Designing a minibinder against a DUF6262 family protein

A surface that mixes aromatic rings with many lysines and arginines poses a chemical problem: a binder has to cover the rings while accommodating charged groups that are otherwise surrounded by water. The target here, a DUF6262 family protein from Gammaproteobacteria, presents such a surface, mostly on helices.

The target sequence, which may be one domain of the protein: MSNERYITEHVKNKIIKIIDLMVARNEKVTWDKIAQAAGYTRAALSRDEEIKEAYQKAKKGSRILRTDAQKIADLTNEVSKLEDKVKKLNLLKKNYENKYIRWLYNASNSGVSEEILNRPLPDTMKTTKRKKGMN

The starting minibinder, 83 residues long: SEALRRLREALDEAMRGNPPSAEAIRRVIALLREYLERKRAGGVGAEEAESLDRDVDRMFAGASPDEAWNPLADIDDRVDALD

Predicted starting complex, target first:
């Protein structure tokens, strides 16, 4: 008497399709949302083993999709960070190249030969005291 | 995360029962309270964790074993919302 609205096979298949659609749309799958979308009480839905199985499968699949989405987001962030680092290193390299060209030009104008510029640093400057003392 | 995994396994086991066994329900409740305690200690979601902890006994109150599936599904949904 309280269950005058039984779930037919056709309606059951429609409900299972609703659940599958929630998963495909990456929507949060909850028992209340399924009942609201289907237009049936939770008590009526819980009597059907196939609907309960579809709900549990959908919950498990939804958790897997969210885990994959999080992994993709993390990897995307890591790629972005590495790209930024490469960009900064390329700018630094370009700045050193421009500085080298500028100093070479100014040295040539002041009569400093390339042979003089290629002289090795004295031993007091080859190893910075700052690097040794920082440990 | 280990507490959540154990809770989810217990929920899956209980919800496979027809009806869910009293032992399986007790295990879910015990693991739920353990998970909620850790969630409250972490601060994020603490109010919802307190709310669910208060609701657990009411959710099963007056329910026959045949009706225990719906409260288990509600717990599963509310745990997912906390995560």
């Amino acid at each position: 008497m309280s269950n005058e609205r039984y779930i037919t096979e056709h309606v059951k298949n429609k409900i299972i399709k609703i659940i599958d659609l929630m998963v495909a749309r990456n929507e949060k799958v909850t028992w209340d949302k399924i009942a609201q979308a289907a237009g049936y009480t939770r008590a009526a839905l819980s009597r059907d083993e196939e609907i309960k199985e579809a709900y549990q499968k959908a919950k498990k699949g939804s958790r897997i999709l969210r885990t994959d989405a999080q992994k993709i987001a993390d990897l995307t962030n890591e790629v972005s960070k590495l790209e930024d680092k490469v960009k900064k290193l390329n700018l630094l390299k370009k700045n050193y190249e421009n500085k080298y060209i500028r100093w070479l030009y100014n040295a040539s104008n002041s009569g400093v030969s390339e042979e003089i510029l290629n002289r090795p640093l004295p031993d007091t400057m080859k190893t910075t005291k700052r690097k040794k003392g920082m440990n | 995360s280990e507490a959540l995994r154990r809770l989810r396994e217990a929920l899956d086991e209980a919800m496979r029962g027809n009806p869910p066994s009293a032992e399986a329900i007790r295990r879910v409740i015990a693991l739920l309270r353990e998970y909620l305690e850790r969630k409250r200690a972490g601060g994020v979601g603490a109010e919802e964790a307190e709310s669910l902890d208060r609701d657990v006994d009411r959710m099963f109150a007056g329910a026959s074993p045949d009706e225990a599936w719906n409260p288990l599904a509600d717990i599963d949904d509310r745990v997912d919302a906390l995560d």

Every structure here is a prediction, and every outcome is deduced from those structures without any measurement.

The starting binder meets the target mainly through helix 4. Its Trp69 and Ala73 lie against target Trp31 and Tyr55, its Asn70 hydrogen-bonds to target Trp31 and Ser46, and its Asp74, Asp76, Asp77 and Asp80 pair with positive side chains. From helix 1, Arg8 touches target Arg63 and Met15 touches target Gln56. Each mutant is made from, and compared with, the best design so far.

What happens on changing binder Arg8 to Tyr and Asp83 to Ser? The modelled interface improves, and both mutations are kept. Tyr8 rests against target Arg63 as the arginine did, but without bringing like charges together, which plausibly explains the gain. Position 83 has no steady contact before or after, though its contribution cannot be excluded. Binder Asp12 also gains a hydrogen bond to target Gln56, while binder Asn70 loses its bond to target Ser46.

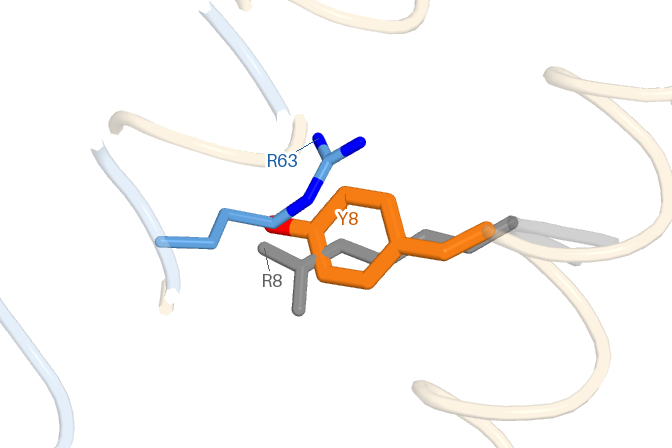
Arg8 to Tyr beside target Arg63, with the old side chain in gray, the new one in orange and the target in blue. Each close-up shows one of several predicted models, with close polar atoms joined by dashes; a bond that most other predictions lack is treated as absent in the text.

How does the binder fare with Asp74 to Gln, Asp76 to Ser and Asp77 to Tyr? It is far less likely to bind, by the model, which cannot place it reliably. The aspartates formed salt bridges with target Arg42, Lys59 and Arg63, and Asp77 also hydrogen-bonded to target Tyr55 and the backbone of target Trp31. Removing so much complementary charge is a likely cause.

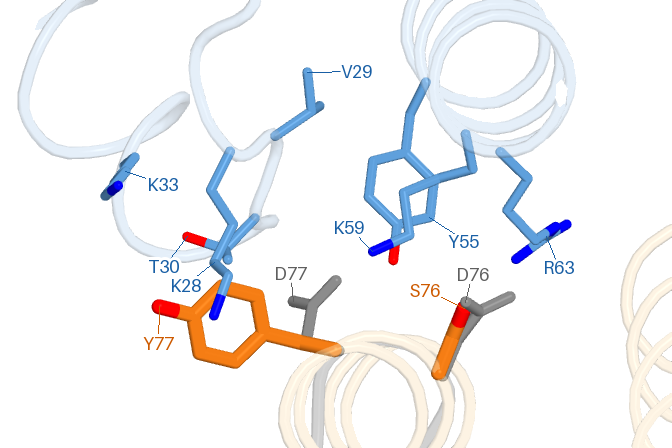
Asp77 to Tyr and Asp76 to Ser, laid onto the earlier pose near target Thr30, Tyr55, Lys59 and Arg63.

What follows from Asn18 to Phe with Asp77 to Leu? The pair is predicted to diminish binding greatly, and no dependable complex emerges. Leucine is about the size of aspartate but cannot make its hydrogen bonds or its salt bridge to target Lys59. Phenylalanine likewise cannot replace the hydrogen bond from binder Asn18 to target Glu49, so either loss may matter.

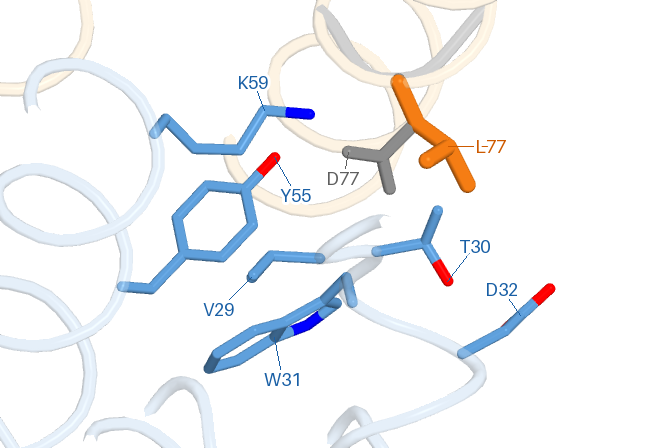
Asp77 to Leu, laid onto the earlier pose near target Thr30, Trp31, Tyr55 and Lys59.

What about Asp12 to Thr, Trp69 to Tyr and Asp76 to Glu? The modelled interface deteriorates sharply. Trp69 lay against target Trp31, Lys52 and Tyr55, whereas Tyr69 rests on target Ser46. Thr12 gives up a salt bridge to target Lys60 and a hydrogen bond to target Gln56. Glu76 still pairs with target Arg63 and now bonds to target Tyr55, apparently too little compensation.

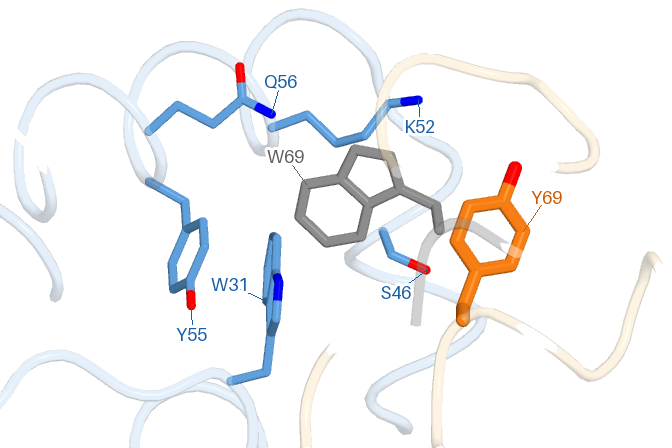
Trp69 to Tyr among target Trp31, Ser46, Lys52, Tyr55 and Gln56.

How do Tyr8 to Arg and Asn70 to Asp affect the design? By the model, this mutant is much less likely to bind, and its placement is uncertain. Arginine presumably restores the repulsion with target Arg63, while aspartate puts a charge where a neutral amide bonded to target Trp31. The two effects cannot be separated.

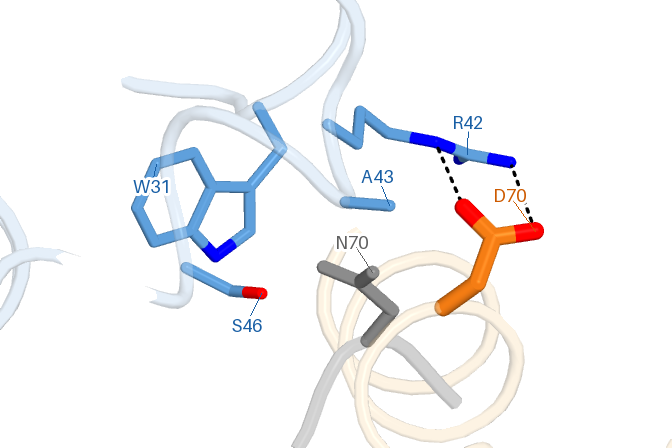
Asn70 to Asp near target Trp31, Arg42, Ala43 and Ser46.

What is the effect of Asp74 to His with Asp80 to Glu? It is predicted to diminish binding. His74 only grazes target Asp32, relieving a like-charge contact but giving up the salt bridge to target Arg42. The longer Glu80 keeps target Lys59 but trades target Arg63 for Arg66, and binder Asp76 loses its bridge to Lys59. The original charge pairing seems to fit better.

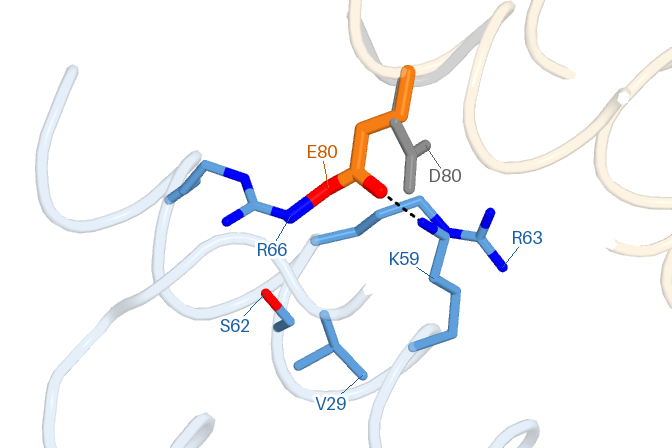
Asp80 to Glu near target Lys59, Arg63 and Arg66.

What comes of Tyr8 to Met and Met15 to Ser? The modelled interface deteriorates severely, leaving no trustworthy arrangement. Tyr8 covered target Arg63, and Met15 lay against target Tyr55 and Gln56. Losing the ring and shortening the methionine probably strips helix 1 of useful packing.

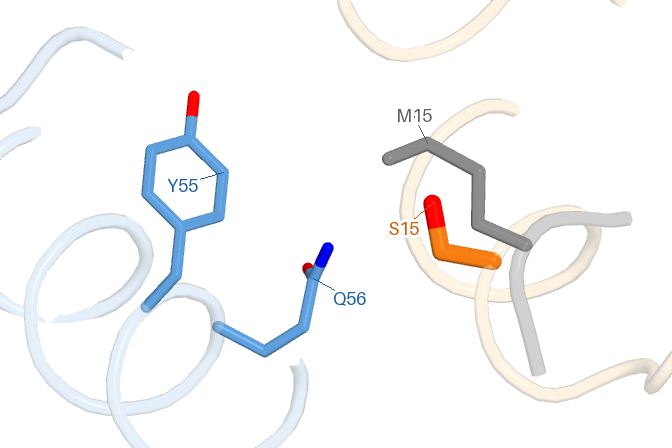
Met15 to Ser beside target Tyr55 and Gln56.

Where do Asn70 to Met and Asp76 to Gln lead? They are predicted to boost binding, and this mutant becomes the best design so far. Met70 gives up the hydrogen bond to target Trp31 but lies along target Arg42, Ala43 and Ser46. Gln76 exchanges salt bridges for hydrogen bonds to target Tyr55, Gln56 and Arg63, and rests against target Lys59. An amide both donates and accepts hydrogen bonds, which may suit this mixed patch, though neither mutation is tested alone.

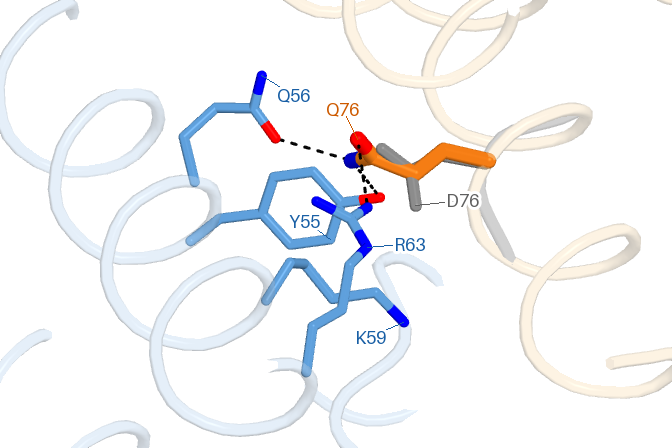
Asp76 to Gln among target Tyr55, Gln56, Lys59 and Arg63.

What happens with Trp69 to Phe and Gln76 to Tyr? The model makes binding far less likely. Phe69 still reaches target Trp31, Lys52 and Tyr55, so its contacts alone do not explain the drop. Tyr76 keeps a hydrogen bond to target Arg63 but loses those to target Tyr55 and Gln56. Binder Asp80 also loses Arg63, and binder Asp12 switches to it from target Lys60, suggesting a disturbed polar network.

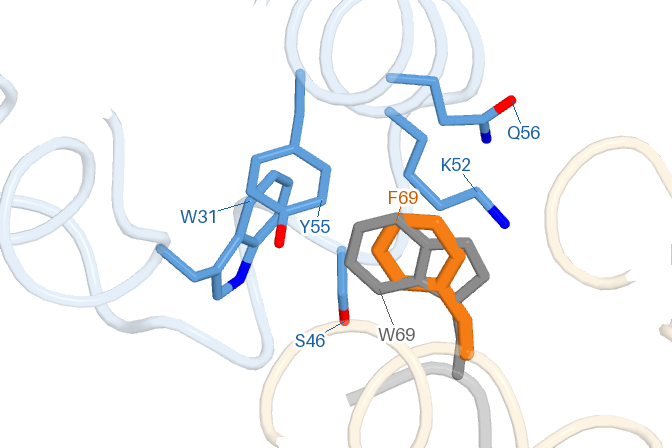
Trp69 to Phe among target Trp31, Ser46, Lys52, Tyr55 and Gln56.

How does the site respond to Tyr8 to Glu and Gln76 to Asp? The modelled interface deteriorates greatly. Glu8 forms salt bridges with target Arg63 and Arg66, and Asp76 also pairs with Arg63, but the glutamine's contacts with target Tyr55, Gln56 and Lys59 disappear. Exposed salt bridges compete with water and may not repay the lost packing and hydrogen bonds.

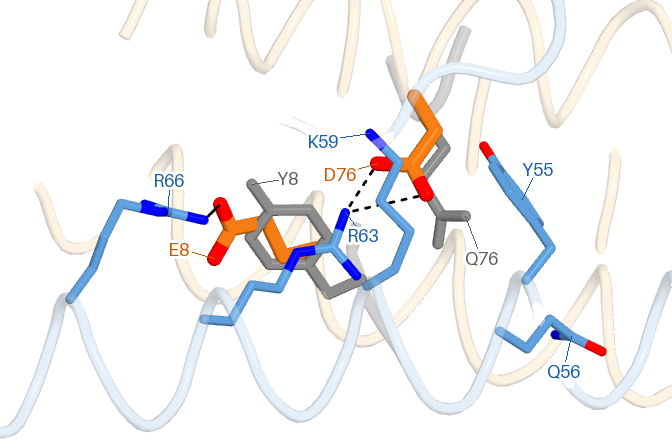
Gln76 to Asp and Tyr8 to Glu near target Tyr55, Gln56, Lys59, Arg63 and Arg66.

What if the mutations are Tyr8 to Arg and Ser83 to Asp? Restoring these starting residues is predicted to diminish binding steeply, and the binder finds no convincing position. Repulsion from target Arg63 is again a reasonable suspect. However, binder Ser83 hydrogen-bonds to target Arg66 in the best design so far, so its replacement may also count.

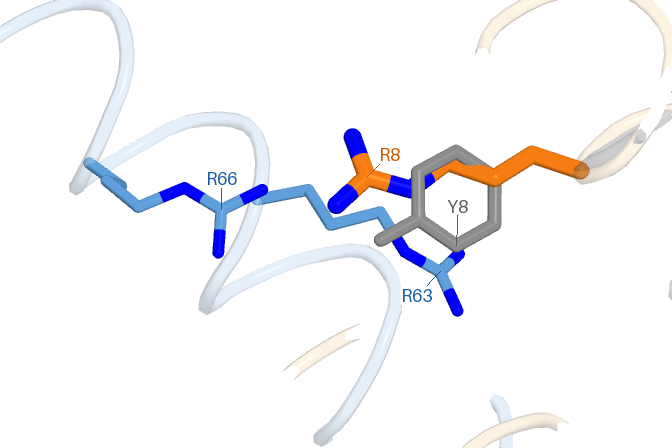
Tyr8 to Arg, laid onto the earlier pose beside target Arg63 and Arg66.

What do Asn18 to Glu, Ala81 to Lys and Ser83 to Ala do together? The mutant is less likely to bind, by the model. Glu18 brings a negative charge near target Glu49, and Ala83 loses the hydrogen bond to target Arg66. Lys81, like the alanine, only brushes target Lys28, while binder Arg16 comes close to target Lys60. Several small penalties may be adding up.

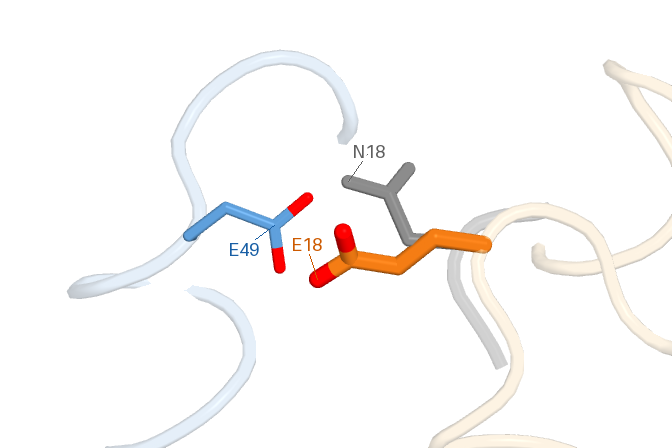
Asn18 to Glu beside target Glu49.

How does Asp77 to Asn with Asp80 to Glu turn out? The modelled interface deteriorates drastically, with no reliable pose to inspect. Asparagine keeps the shape of Asp77 but lacks the charge that paired with target Lys59, and glutamate lengthens a side chain that bridged target Lys59 and Arg63. This region appears sensitive to charge, reach or both.

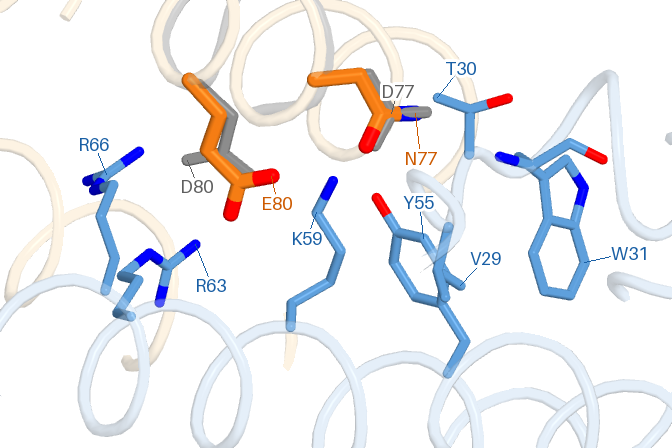
Asp77 to Asn and Asp80 to Glu, laid onto the earlier pose near target Trp31, Tyr55, Lys59 and Arg63.

What results from Tyr8 to Arg and Gln76 to Glu? Binding becomes much less likely in the model, which leaves the docking unresolved. Besides the positive charge returning near target Arg63, glutamate removes the hydrogen-bond donor from a side chain that engaged target Tyr55, Gln56 and Arg63. Either could be responsible.

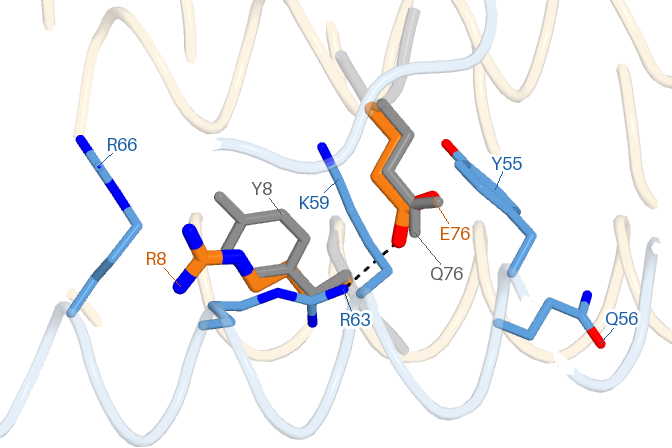
Gln76 to Glu and Tyr8 to Arg near target Tyr55, Gln56, Lys59, Arg63 and Arg66.

And Tyr8 to Arg with Met70 to Asp? This pair is predicted to diminish binding heavily, and yields no credible complex. A short, charged aspartate is unlikely to reproduce methionine's packing along target Arg42, Ala43 and Ser46. Yet both mutants with Asp70 also carry Arg8, so the aspartate's own cost is unknown.

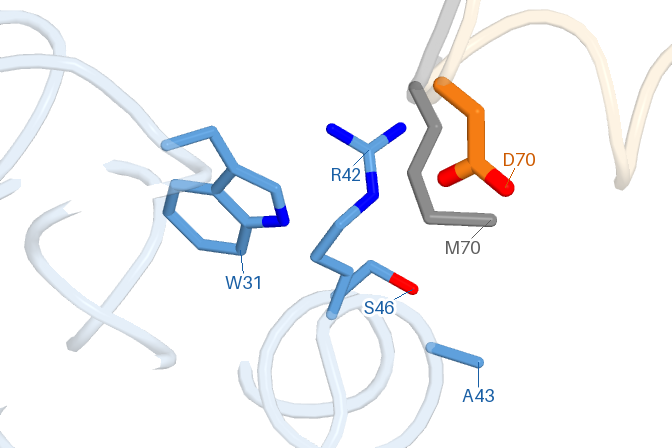
Met70 to Asp, laid onto the earlier pose near target Trp31, Arg42, Ala43 and Ser46.

What is the outcome of Tyr8 to Phe, Asp74 to Val and Asp77 to Thr? The mutant is far less likely to bind, by the model, and cannot be positioned with confidence. Phenylalanine retains a ring to offer target Arg63, so suspicion falls more on removing the acids that paired with target Arg42 and Lys59.

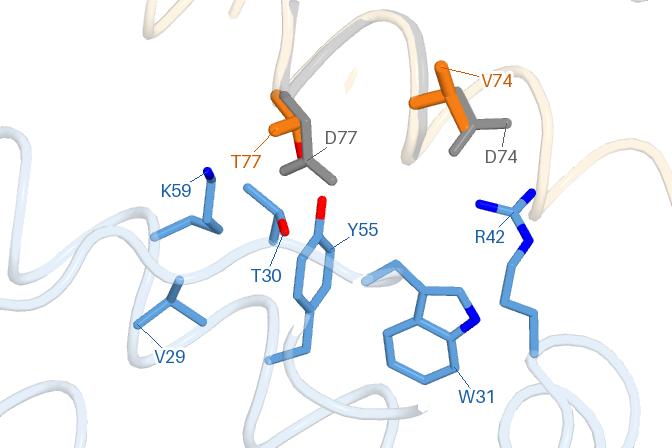
Asp77 to Thr and Asp74 to Val, laid onto the earlier pose near target Trp31, Arg42, Tyr55 and Lys59.

How does the design fare with Asn18 to Thr, Tyr35 to Trp and Met70 to Asn? The modelled interface improves, and all three mutations are carried forward. Asn70 gives up packing against target Ala43 and Ser46, but regains its hydrogen bond to target Trp31 and adds a backbone hydrogen bond with target Arg42. Binder Ala73 also settles against Trp31. Thr18 only skims target Glu49, as before, and position 35 in helix 2 has no steady target contact, so contacts do not explain whatever these two contribute.

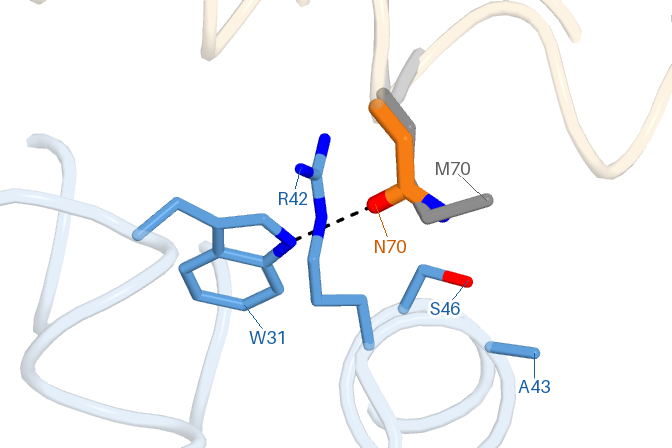
Met70 to Asn near target Trp31, Arg42, Ala43 and Ser46.

What follows from Asp74 to Tyr, Gln76 to Ile and Asp80 to Asn? They are predicted to diminish binding greatly, with no well-defined complex. The new side chains cannot form the salt bridges to target Arg42, Lys59 and Arg63, and isoleucine cannot hydrogen-bond to target Tyr55 or Gln56. Helix 4 probably loses too much of its polar attachment.

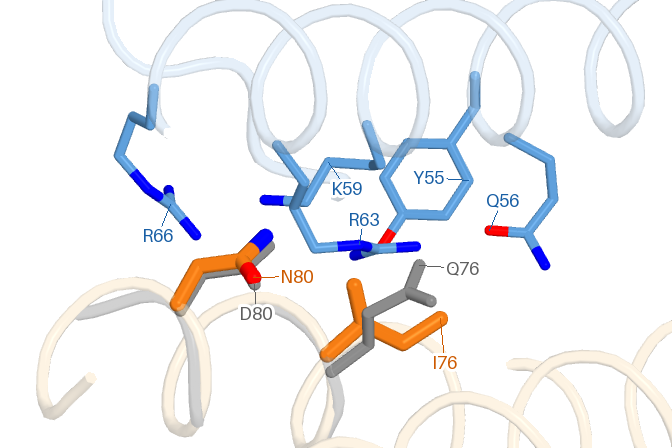
Gln76 to Ile and Asp80 to Asn, laid onto the earlier pose near target Tyr55, Gln56, Lys59 and Arg63.

The best design overall carries Arg8 to Tyr, Asn18 to Thr, Tyr35 to Trp, Asp76 to Gln and Asp83 to Ser, with position 70 back at asparagine. By the model, it is far more likely to bind than the starting design, and its interface is predicted with confidence.

Its sequence: SEALRRLYEALDEAMRGTPPSAEAIRRVIALLREWLERKRAGGVGAEEAESLDRDVDRMFAGASPDEAWNPLADIQDRVDALS

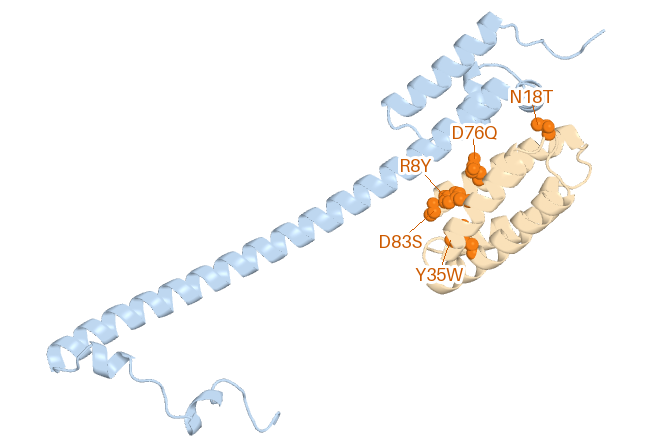
The final complex, with the target pale blue, the binder pale orange and the side chains that differ from the start as orange spheres.

Against this target, the predictions favor a helix that combines aromatic packing with precisely placed acids, although every mutant changes several residues and single-position preferences remain inferences. Binder Trp69 and the small Ala73 cover target Trp31 and Tyr55. Binder Asp77 ties together the target's Trp31 backbone, Tyr55 and Lys59, and every mutant replacing it fares far worse. On either side, binder Asp74 pairs with target Arg42, and binder Asp80 with target Lys59 and Arg63.

Elsewhere on that helix the predictions favor neutral side chains: glutamine at binder position 76, and asparagine at 70, where methionine is also accommodated. On helix 1 they favor Tyr8 against target Arg63, supported by Met15 against target Gln56 and Asp12 paired with target Lys60. They argue against arginine at position 8, smaller rings at 69, an acid facing target Glu49, and removing or lengthening the aspartates at 74, 77 and 80 in the combinations tried. Positive as this site is, the predictions favor tyrosine and glutamine over a further pair of acids at positions 8 and 76.